# Reading a nanobody interface with a TPR protein, one substitution at a time

The starting design is a 114-residue nanobody that rests all three of its CDR loops, along with part of its framework, against a tetratricopeptide repeat (TPR) protein from Nonomuraea.

Target sequence: MNNLGLALREVRRFEEAIAAHEQATAIHREVGDRHAEGRALNNVGIALQQVWRFEEAIASHQQAATIFEAFGDHYSRDIALANLAEDRRLRDE

Starting nanobody: QVQLVESGGGLVQAGGSLRLSCAASGSLSRHAVMGWYRQAPGKQRELVAAIRAKGRTLYADSVKGRFTLSRDNAKNTVYLQMNSLKPEDTAVYYCNVEDKGDYWGQGTQVTVSS

The predicted pose of the binder on its target:
């Protein structure tokens, strides 16, 4: 019974999202699915930003961008780099 | 490179108050985020509150309105005023500083008896 839009606080939701995405990252790394690892790292970074873990968010988005670059997936790389830039902007506020 | 000194934990009855302090040694950047996390037995560590150098705060929903986080930039110290304490606030409370590195205190026990 999870009423995400109305009953849950944003901070708790993002902490739960961080845990889930870190778990997904570890699974993708274990099975060697590097592109999926990049997507999970990007999602971890988004959630970390929301709880003001800016240096960790920057690191996650940078790792995601590096993975996507290695695959030639410039679309996903550019999304990760935009997220990285936003992390820095919010940190610097 | 940053060391954190926590104080103020203890045993208190439900409805009571405690004030936690955490002083950071060394230099912090203007980007440093300071705050408190807590971990109850068998549960994952969770954010309680965070504060930026300019004073903007972020609170977990479970403590909003009861806890107040403040920051003295001259002393690189944060204070968590915990009012209206409930047994579910029982946990080890960890000071955290995220700056160029991620720094954690050793933790201080807060126990709220019913």
């Amino acid at each position: 019974m999870n009423n995400l839009g109305l009953a849950l606080r944003e901070v708790r939701r993002f902490e739960e999202a961080i845990a889930a995405h870190e778990q997904a990252t570890a699974i993708h790394r274990e099975v060697g699915d590097r592109h999926a690892e990049g997507r999970a790292l990007n999602n971890v970074g988004i959630a970390l930003q929301q709880v003001w873990r800016f240096e960790e968010a920057i690191a996650s988005h940078q790792q995601a961008a590096t993975i996507f670059e290695a695959f030639g997936d410039h679309y996903s790389r550019d999304i990760a780099l935009a997220n990285l830039a936003e992390d820095r902007r919010l940190r610097d506020e | 490179q940053v060391q954190l000194v926590e104080s103020g934990g203890g045993l208190v009855q439900a409805g009571g108050s405690l004030r936690l302090s955490c002083a950071a040694s060394g230099s912090l950047s203007r980007h440093a985020v300071m705050g408190w996390y807590r971990q109850a037995p068998g549960k994952q560590r969770e954010l309680v509150a965070a504060i930026r150098a300019k004073g903007r705060t972020l609170y977990a929903d479970s403590v909003k309105g009861r806890f107040t986080l403040s920051r003295d930039n001259a002393k690189n110290t944060v204070y968590l005023q915990m009012n209206s304490l409930k047994p579910e606030d029982t946990a080890v409370y960890y000071c955290n500083v995220e700056d160029k590195g991620d720094y954690w205190g050793q933790g201080t026990q807060v126990t709220v008896s019913s």

Residues are numbered sequentially along each chain, without an antibody numbering scheme. Every structure here is computed, and each gain, loss or tie is a calculated estimate rather than a measurement.

The nanobody sits over a target loop containing Trp52 and Arg53, next to Phe54 in the following helix. Its Val33, Arg52, Arg56 and Leu58 surround the tryptophan, while its Tyr37, Asn96, Glu98 and Asp102 meet the arginine. CDR1 and CDR2 also reach the target's C-terminal end, Leu90 to Glu93. Each round makes one substitution in the current lead, initially the starting design.

## Round 1: leucine 58 to isoleucine

This CDR2 substitution is predicted to diminish binding. Leu58 lies against the target's Val11, Val51 and Trp52, whereas the isoleucine variant cannot be placed reliably. Isoleucine is just as hydrophobic but branches closer to the backbone, so shape may be what matters on this patch.

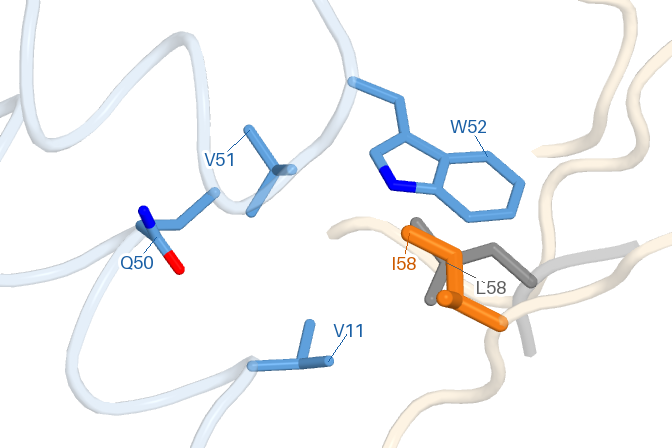
Leucine 58 to isoleucine near target Val11, Gln50, Val51 and Trp52, with the old side chain in gray, the new one in orange and target residues in blue. Only one of the repeated predictions is pictured each time, with dashes for its possible hydrogen bonds; the description keeps to bonds found in a majority of the models.

## Round 2: isoleucine 51 to valine

With valine at this CDR2 position, the nanobody is expected to be a much weaker binder. Ile51 only grazes the target's Trp52, yet the variant has no dependable binding pose. So light a contact does not explain the drop; the isoleucine may support the loop from within.

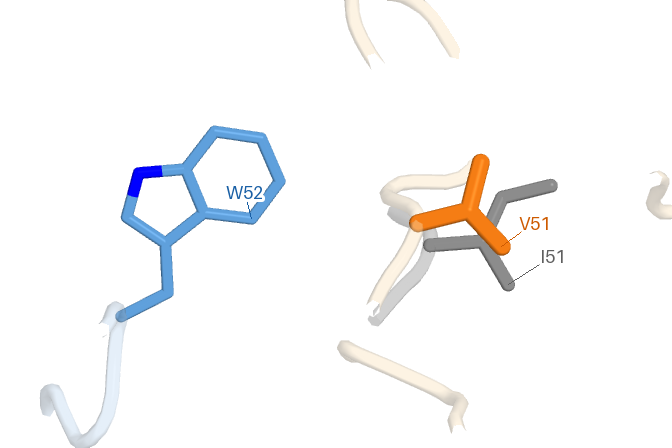
Isoleucine 51 to valine, shown with target Trp52.

## Round 3: aspartate 99 to glycine

Glycine here in CDR3 underperforms badly in silico. Asp99 merely brushes the target's Glu55, but without it the complex no longer settles into a clear arrangement. Glycine allows extra backbone freedom and could loosen the loop.

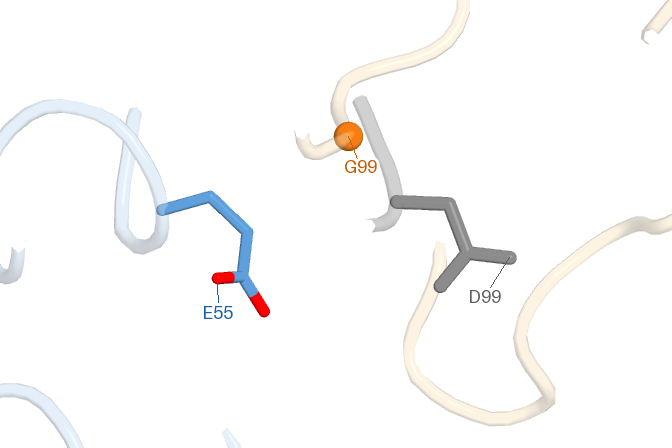
Aspartate 99 to glycine, shown with target Glu55.

## Round 4: valine 33 to alanine

Shortening this CDR1 side chain is predicted to diminish binding sharply. Val33 nestles against the target's Trp52 and Phe54, and the alanine variant yields no trustworthy pose. A lone methyl group probably leaves too much of those aromatic rings uncovered.

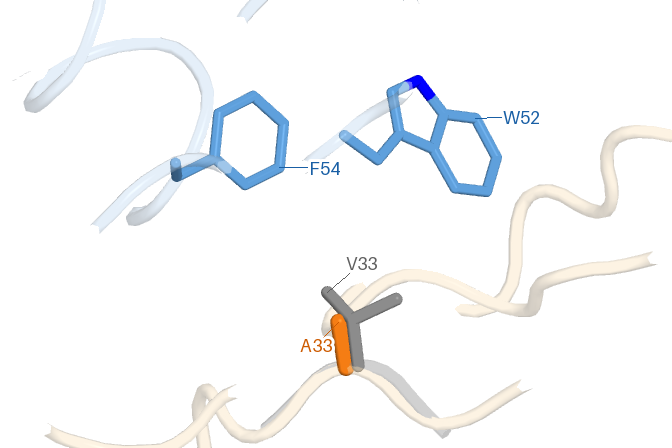
Valine 33 to alanine beside target Trp52 and Phe54, with the variant laid onto the earlier design's pose.

## Round 5: alanine 50 to isoleucine

This CDR2 substitution leaves predicted binding about the same. Isoleucine presses against the target's Trp52, which alanine only skims, and nanobody Arg30 gains a hydrogen bond to the backbone of target Asp92. However, nanobody Leu58 loses touch with target Val51. The changes seem to cancel, and alanine stays.

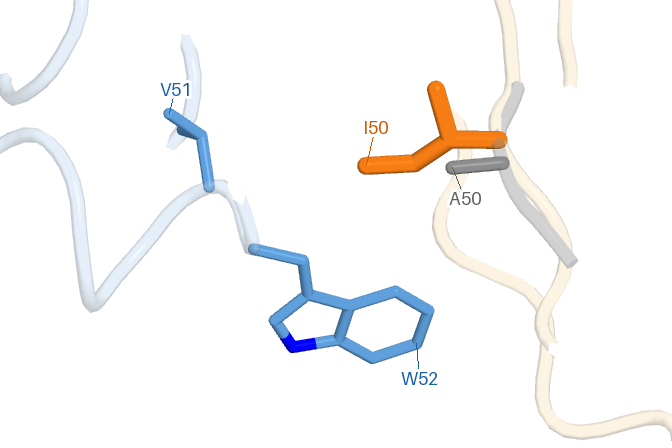
Alanine 50 to isoleucine, shown with target Val51 and Trp52.

## Round 6: aspartate 99 to asparagine

The asparagine variant is expected to be a weaker binder. Asp99's faint contact with target Glu55 gives way to no consistent contact at all. Farther off, nanobody Arg52 loses its hydrogen bond to the backbone of target Arg91, and nanobody Leu58 leaves target Val11, suggesting an indirect effect. The starting design remains the current lead.

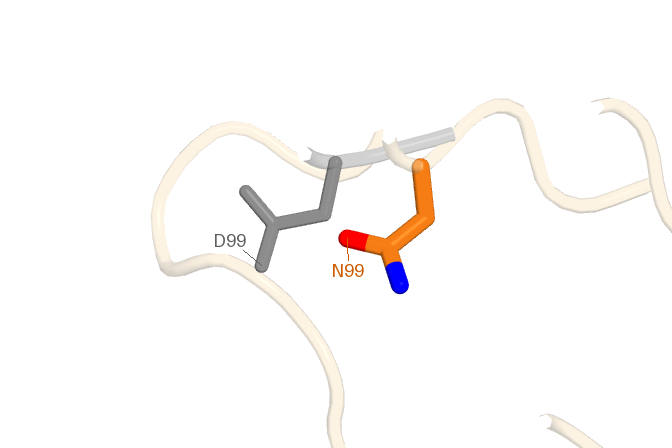
Aspartate 99 to asparagine, with no target residue close enough to be drawn.

## Round 7: arginine 52 to lysine

Lysine at this CDR2 position is predicted to boost binding. Like the arginine, it lies along the target's Trp52 and Phe54, hydrogen bonds to the Leu90 backbone and forms a salt bridge with Glu93. Hydrogen bonds to the target's Arg91 backbone disappear, both from this position and from nanobody His31, while nanobody Lys54 gains one to the backbone of target Asp92.

Lysine keeps a long hydrocarbon stem and a positive tip, and its smaller head may let the loop sit more comfortably. This variant becomes the current lead.

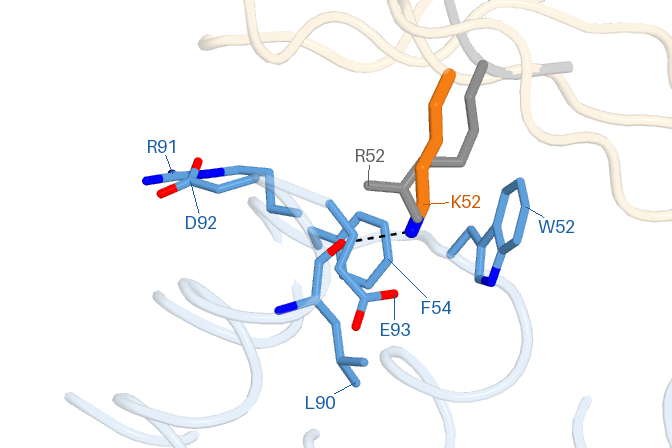
Arginine 52 to lysine among target Trp52, Phe54 and Leu90 to Glu93.

## Round 8: glutamate 98 to serine

Serine at this CDR3 position underperforms in silico. Glu98 rests against the target's Arg53 and Glu55 and hydrogen bonds to the backbone from Phe54 to Glu56, although it sits near the like charge of Glu56. Serine makes only glancing contacts, and nanobody Tyr37 and Asn96 lose their hydrogen bonds to target Arg53. The charge conflict is gone, but serine is probably too short to hold this surface.

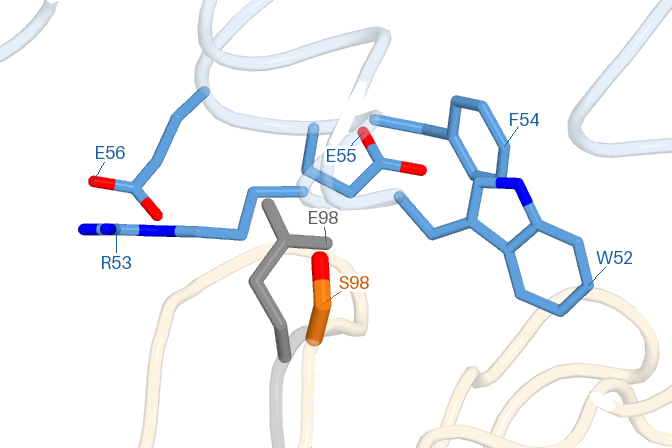
Glutamate 98 to serine beside target Trp52 to Glu56.

## Round 9: aspartate 102 to asparagine

Neutralizing this CDR3 residue is predicted to diminish binding. Asp102 forms a salt bridge with the target's Arg53 while lying near the negative Glu56; asparagine simply rests against Glu56. Nanobody Tyr37 switches its hydrogen bond from target Arg53 to Glu15, and nanobody Asn96 also lets go of Arg53. In this setting, the salt bridge seems to anchor a wider polar network.

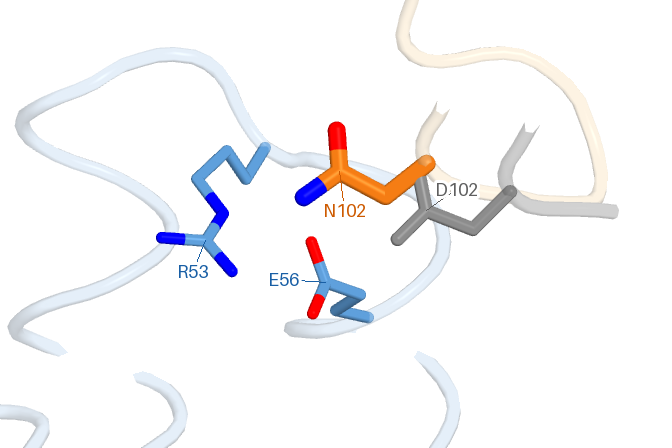
Aspartate 102 to asparagine, shown with target Arg53 and Glu56.

## Round 10: arginine 56 to lysine

In silico, this CDR2 variant performs on a par with the current lead. Lysine preserves the salt bridge to the target's Glu93 and adds contact with Trp52, while nanobody Glu46 comes near the like charge of target Glu15. Either positive side chain appears adequate, and arginine is retained.

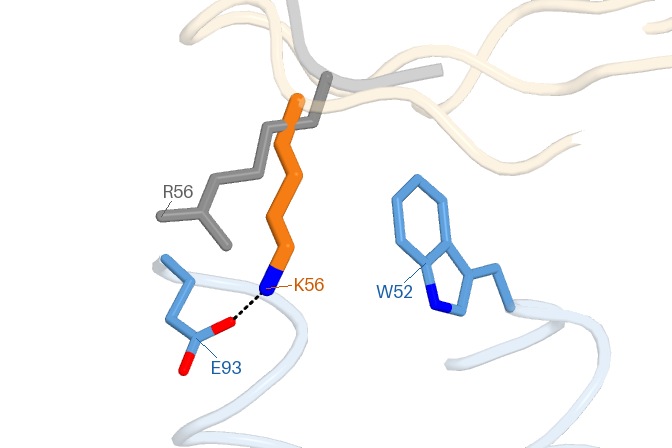
Arginine 56 to lysine, shown with target Trp52 and Glu93.

## Round 11: glutamate 98 to tryptophan

The tryptophan variant is expected to be a far weaker binder. Its ring leans on the target's Arg53 and Glu56 but makes none of glutamate's backbone hydrogen bonds, and nanobody Tyr37 and Asn96 again release target Arg53. A bulky, rigid ring looks poorly suited to this charged surface.

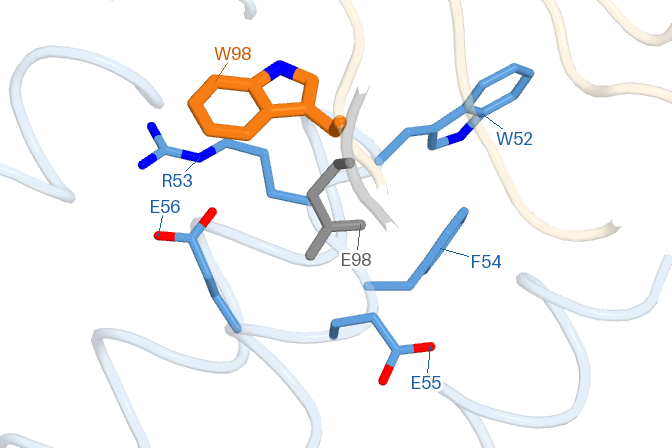
Glutamate 98 to tryptophan beside target Trp52 to Glu56.

## Round 12: aspartate 99 to phenylalanine

Phenylalanine here underperforms the current lead in silico. Like aspartate, it hardly reaches the target's Glu55. Elsewhere, nanobody Lys54 loses its hydrogen bond to the backbone of target Asp92, and nanobody Asp61 approaches the like charge of target Glu10. Since glycine, asparagine and phenylalanine all fall short, Asp99 may help shape CDR3, though the contacts do not show how.

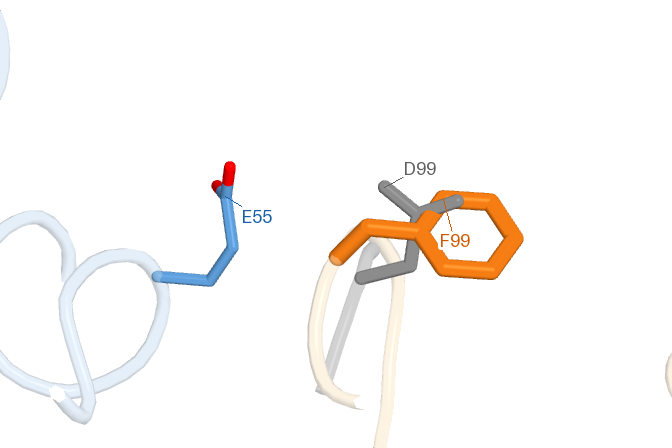
Aspartate 99 to phenylalanine, shown with target Glu55.

## Round 13: glutamate 98 to lysine

Reversing this charge is predicted to boost binding. Lysine gives up glutamate's backbone hydrogen bonds and keeps only the contact with target Arg53, and the nanobody shifts its pose. Its His31 now meets target Glu55, its Glu46 meets target Leu8, and its Ala50 sits more snugly on target Trp52. Lost in the move are nanobody His31's hydrogen bond to Asp92, Tyr37's to Arg53, and Leu58's contact with Val51.

Serine and tryptophan also remove the repulsion from target Glu56, so that alone cannot explain the gain. A long, flexible, positive side chain may suit the acidic neighborhood of Glu55 and Glu56, although no salt bridge appears. The variant, with Lys52 and Lys98, becomes the current lead.

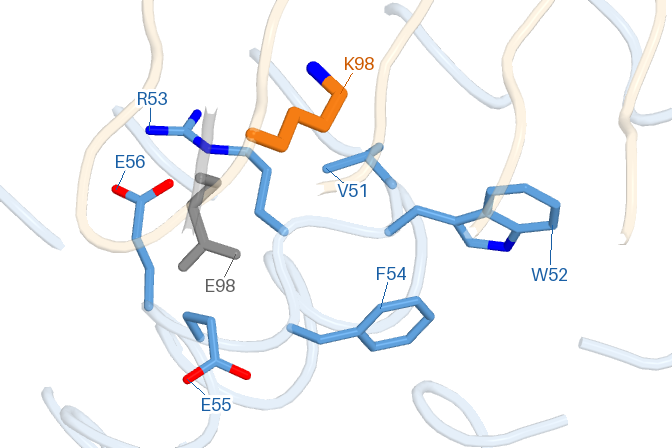
Glutamate 98 to lysine beside target Val51 to Glu56.

## Round 14: aspartate 102 to asparagine, alongside Lys98

This time the asparagine variant outperforms the current lead in silico. It stays against the target's Arg53 but gives up the salt bridge, so the contacts alone do not account for the gain.

The only sequence difference from round 9 is lysine in place of glutamate at position 98. In the shifted pose, a neutral amide may be easier to accommodate than a negative charge. Asn102 is carried forward.

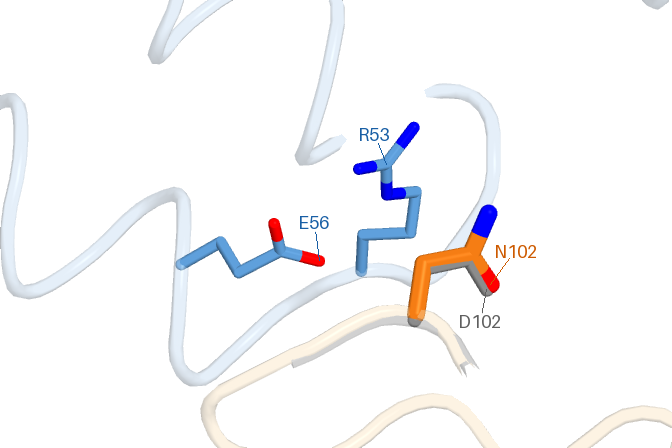
Aspartate 102 to asparagine in the Lys98 design, shown with target Arg53 and Glu56.

## Round 15: asparagine 102 to serine

With serine, the nanobody is expected to be a weaker binder. Asparagine sits firmly against the target's Arg53, whereas serine just skims Arg53 and Glu56, and nanobody Tyr37 loses its hydrogen bond to target Glu15. Being neutral is apparently not enough without asparagine's reach.

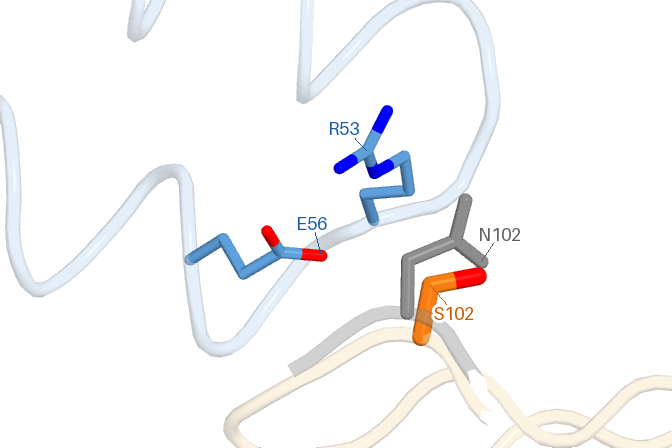
Asparagine 102 to serine, shown with target Arg53 and Glu56.

## Round 16: lysine 52 to leucine

Leucine is predicted to diminish binding severely. It still touches the target's Trp52 but loses the Phe54 contact, the Leu90 backbone hydrogen bond and the Glu93 salt bridge. Nanobody Val33 also comes away from target Phe54, and fresh contacts from nanobody Leu47 and Lys98 to target Trp52 do not compensate. This site seems to need the length and charge that lysine and arginine share.

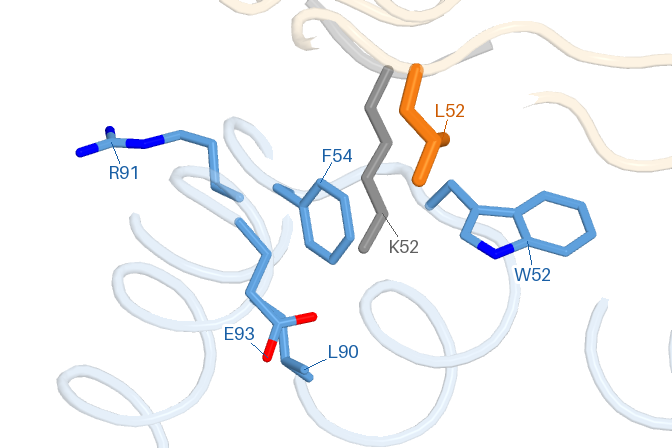
Lysine 52 to leucine among target Trp52, Phe54, Leu90, Arg91 and Glu93.

## The final design

The best design is the one from round 14, combining arginine 52 to lysine, glutamate 98 to lysine and aspartate 102 to asparagine. It is expected to be a much stronger binder than the starting nanobody, and its interface is modelled with confidence.

Final nanobody: QVQLVESGGGLVQAGGSLRLSCAASGSLSRHAVMGWYRQAPGKQRELVAAIKAKGRTLYADSVKGRFTLSRDNAKNTVYLQMNSLKPEDTAVYYCNVKDKGNYWGQGTQVTVSS

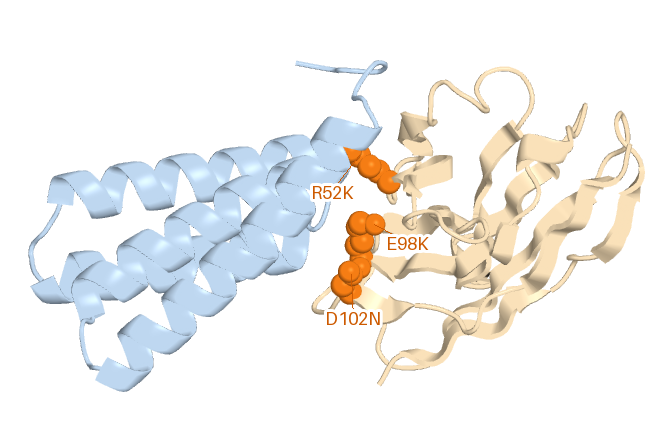
The whole final complex, with the target in pale blue, the nanobody in pale orange and the side chains that differ from the start as orange spheres.

## What this target wants from a binder

The predictions favor well-fitted hydrophobic cover for the target's Trp52 and Phe54. Nanobody Val33 touches both rings, while Leu58 and Ala50 help cover the tryptophan; extra bulk at position 50 brings no clear benefit. They also favor long, positive side chains facing target Glu93: lysine at nanobody position 52, and arginine or lysine at 56.

Beside target Arg53, the preferred pairing is nanobody Lys98 with Asn102, and the asparagine helps only once the lysine is present. Around the edges, nanobody His31, Tyr37, Gln44 and Lys54 hydrogen bond to target Arg91, Glu15, Arg12 and Asp92, respectively, though these positions are untested.

The predictions argue against shrinking the nanobody's Val33, using isoleucine at 58 or leucine at 52, placing serine or tryptophan at 98, or shortening 102 to serine. They also favor keeping Ile51 and Asp99, which hardly contact the target yet tolerate none of the substitutions tried.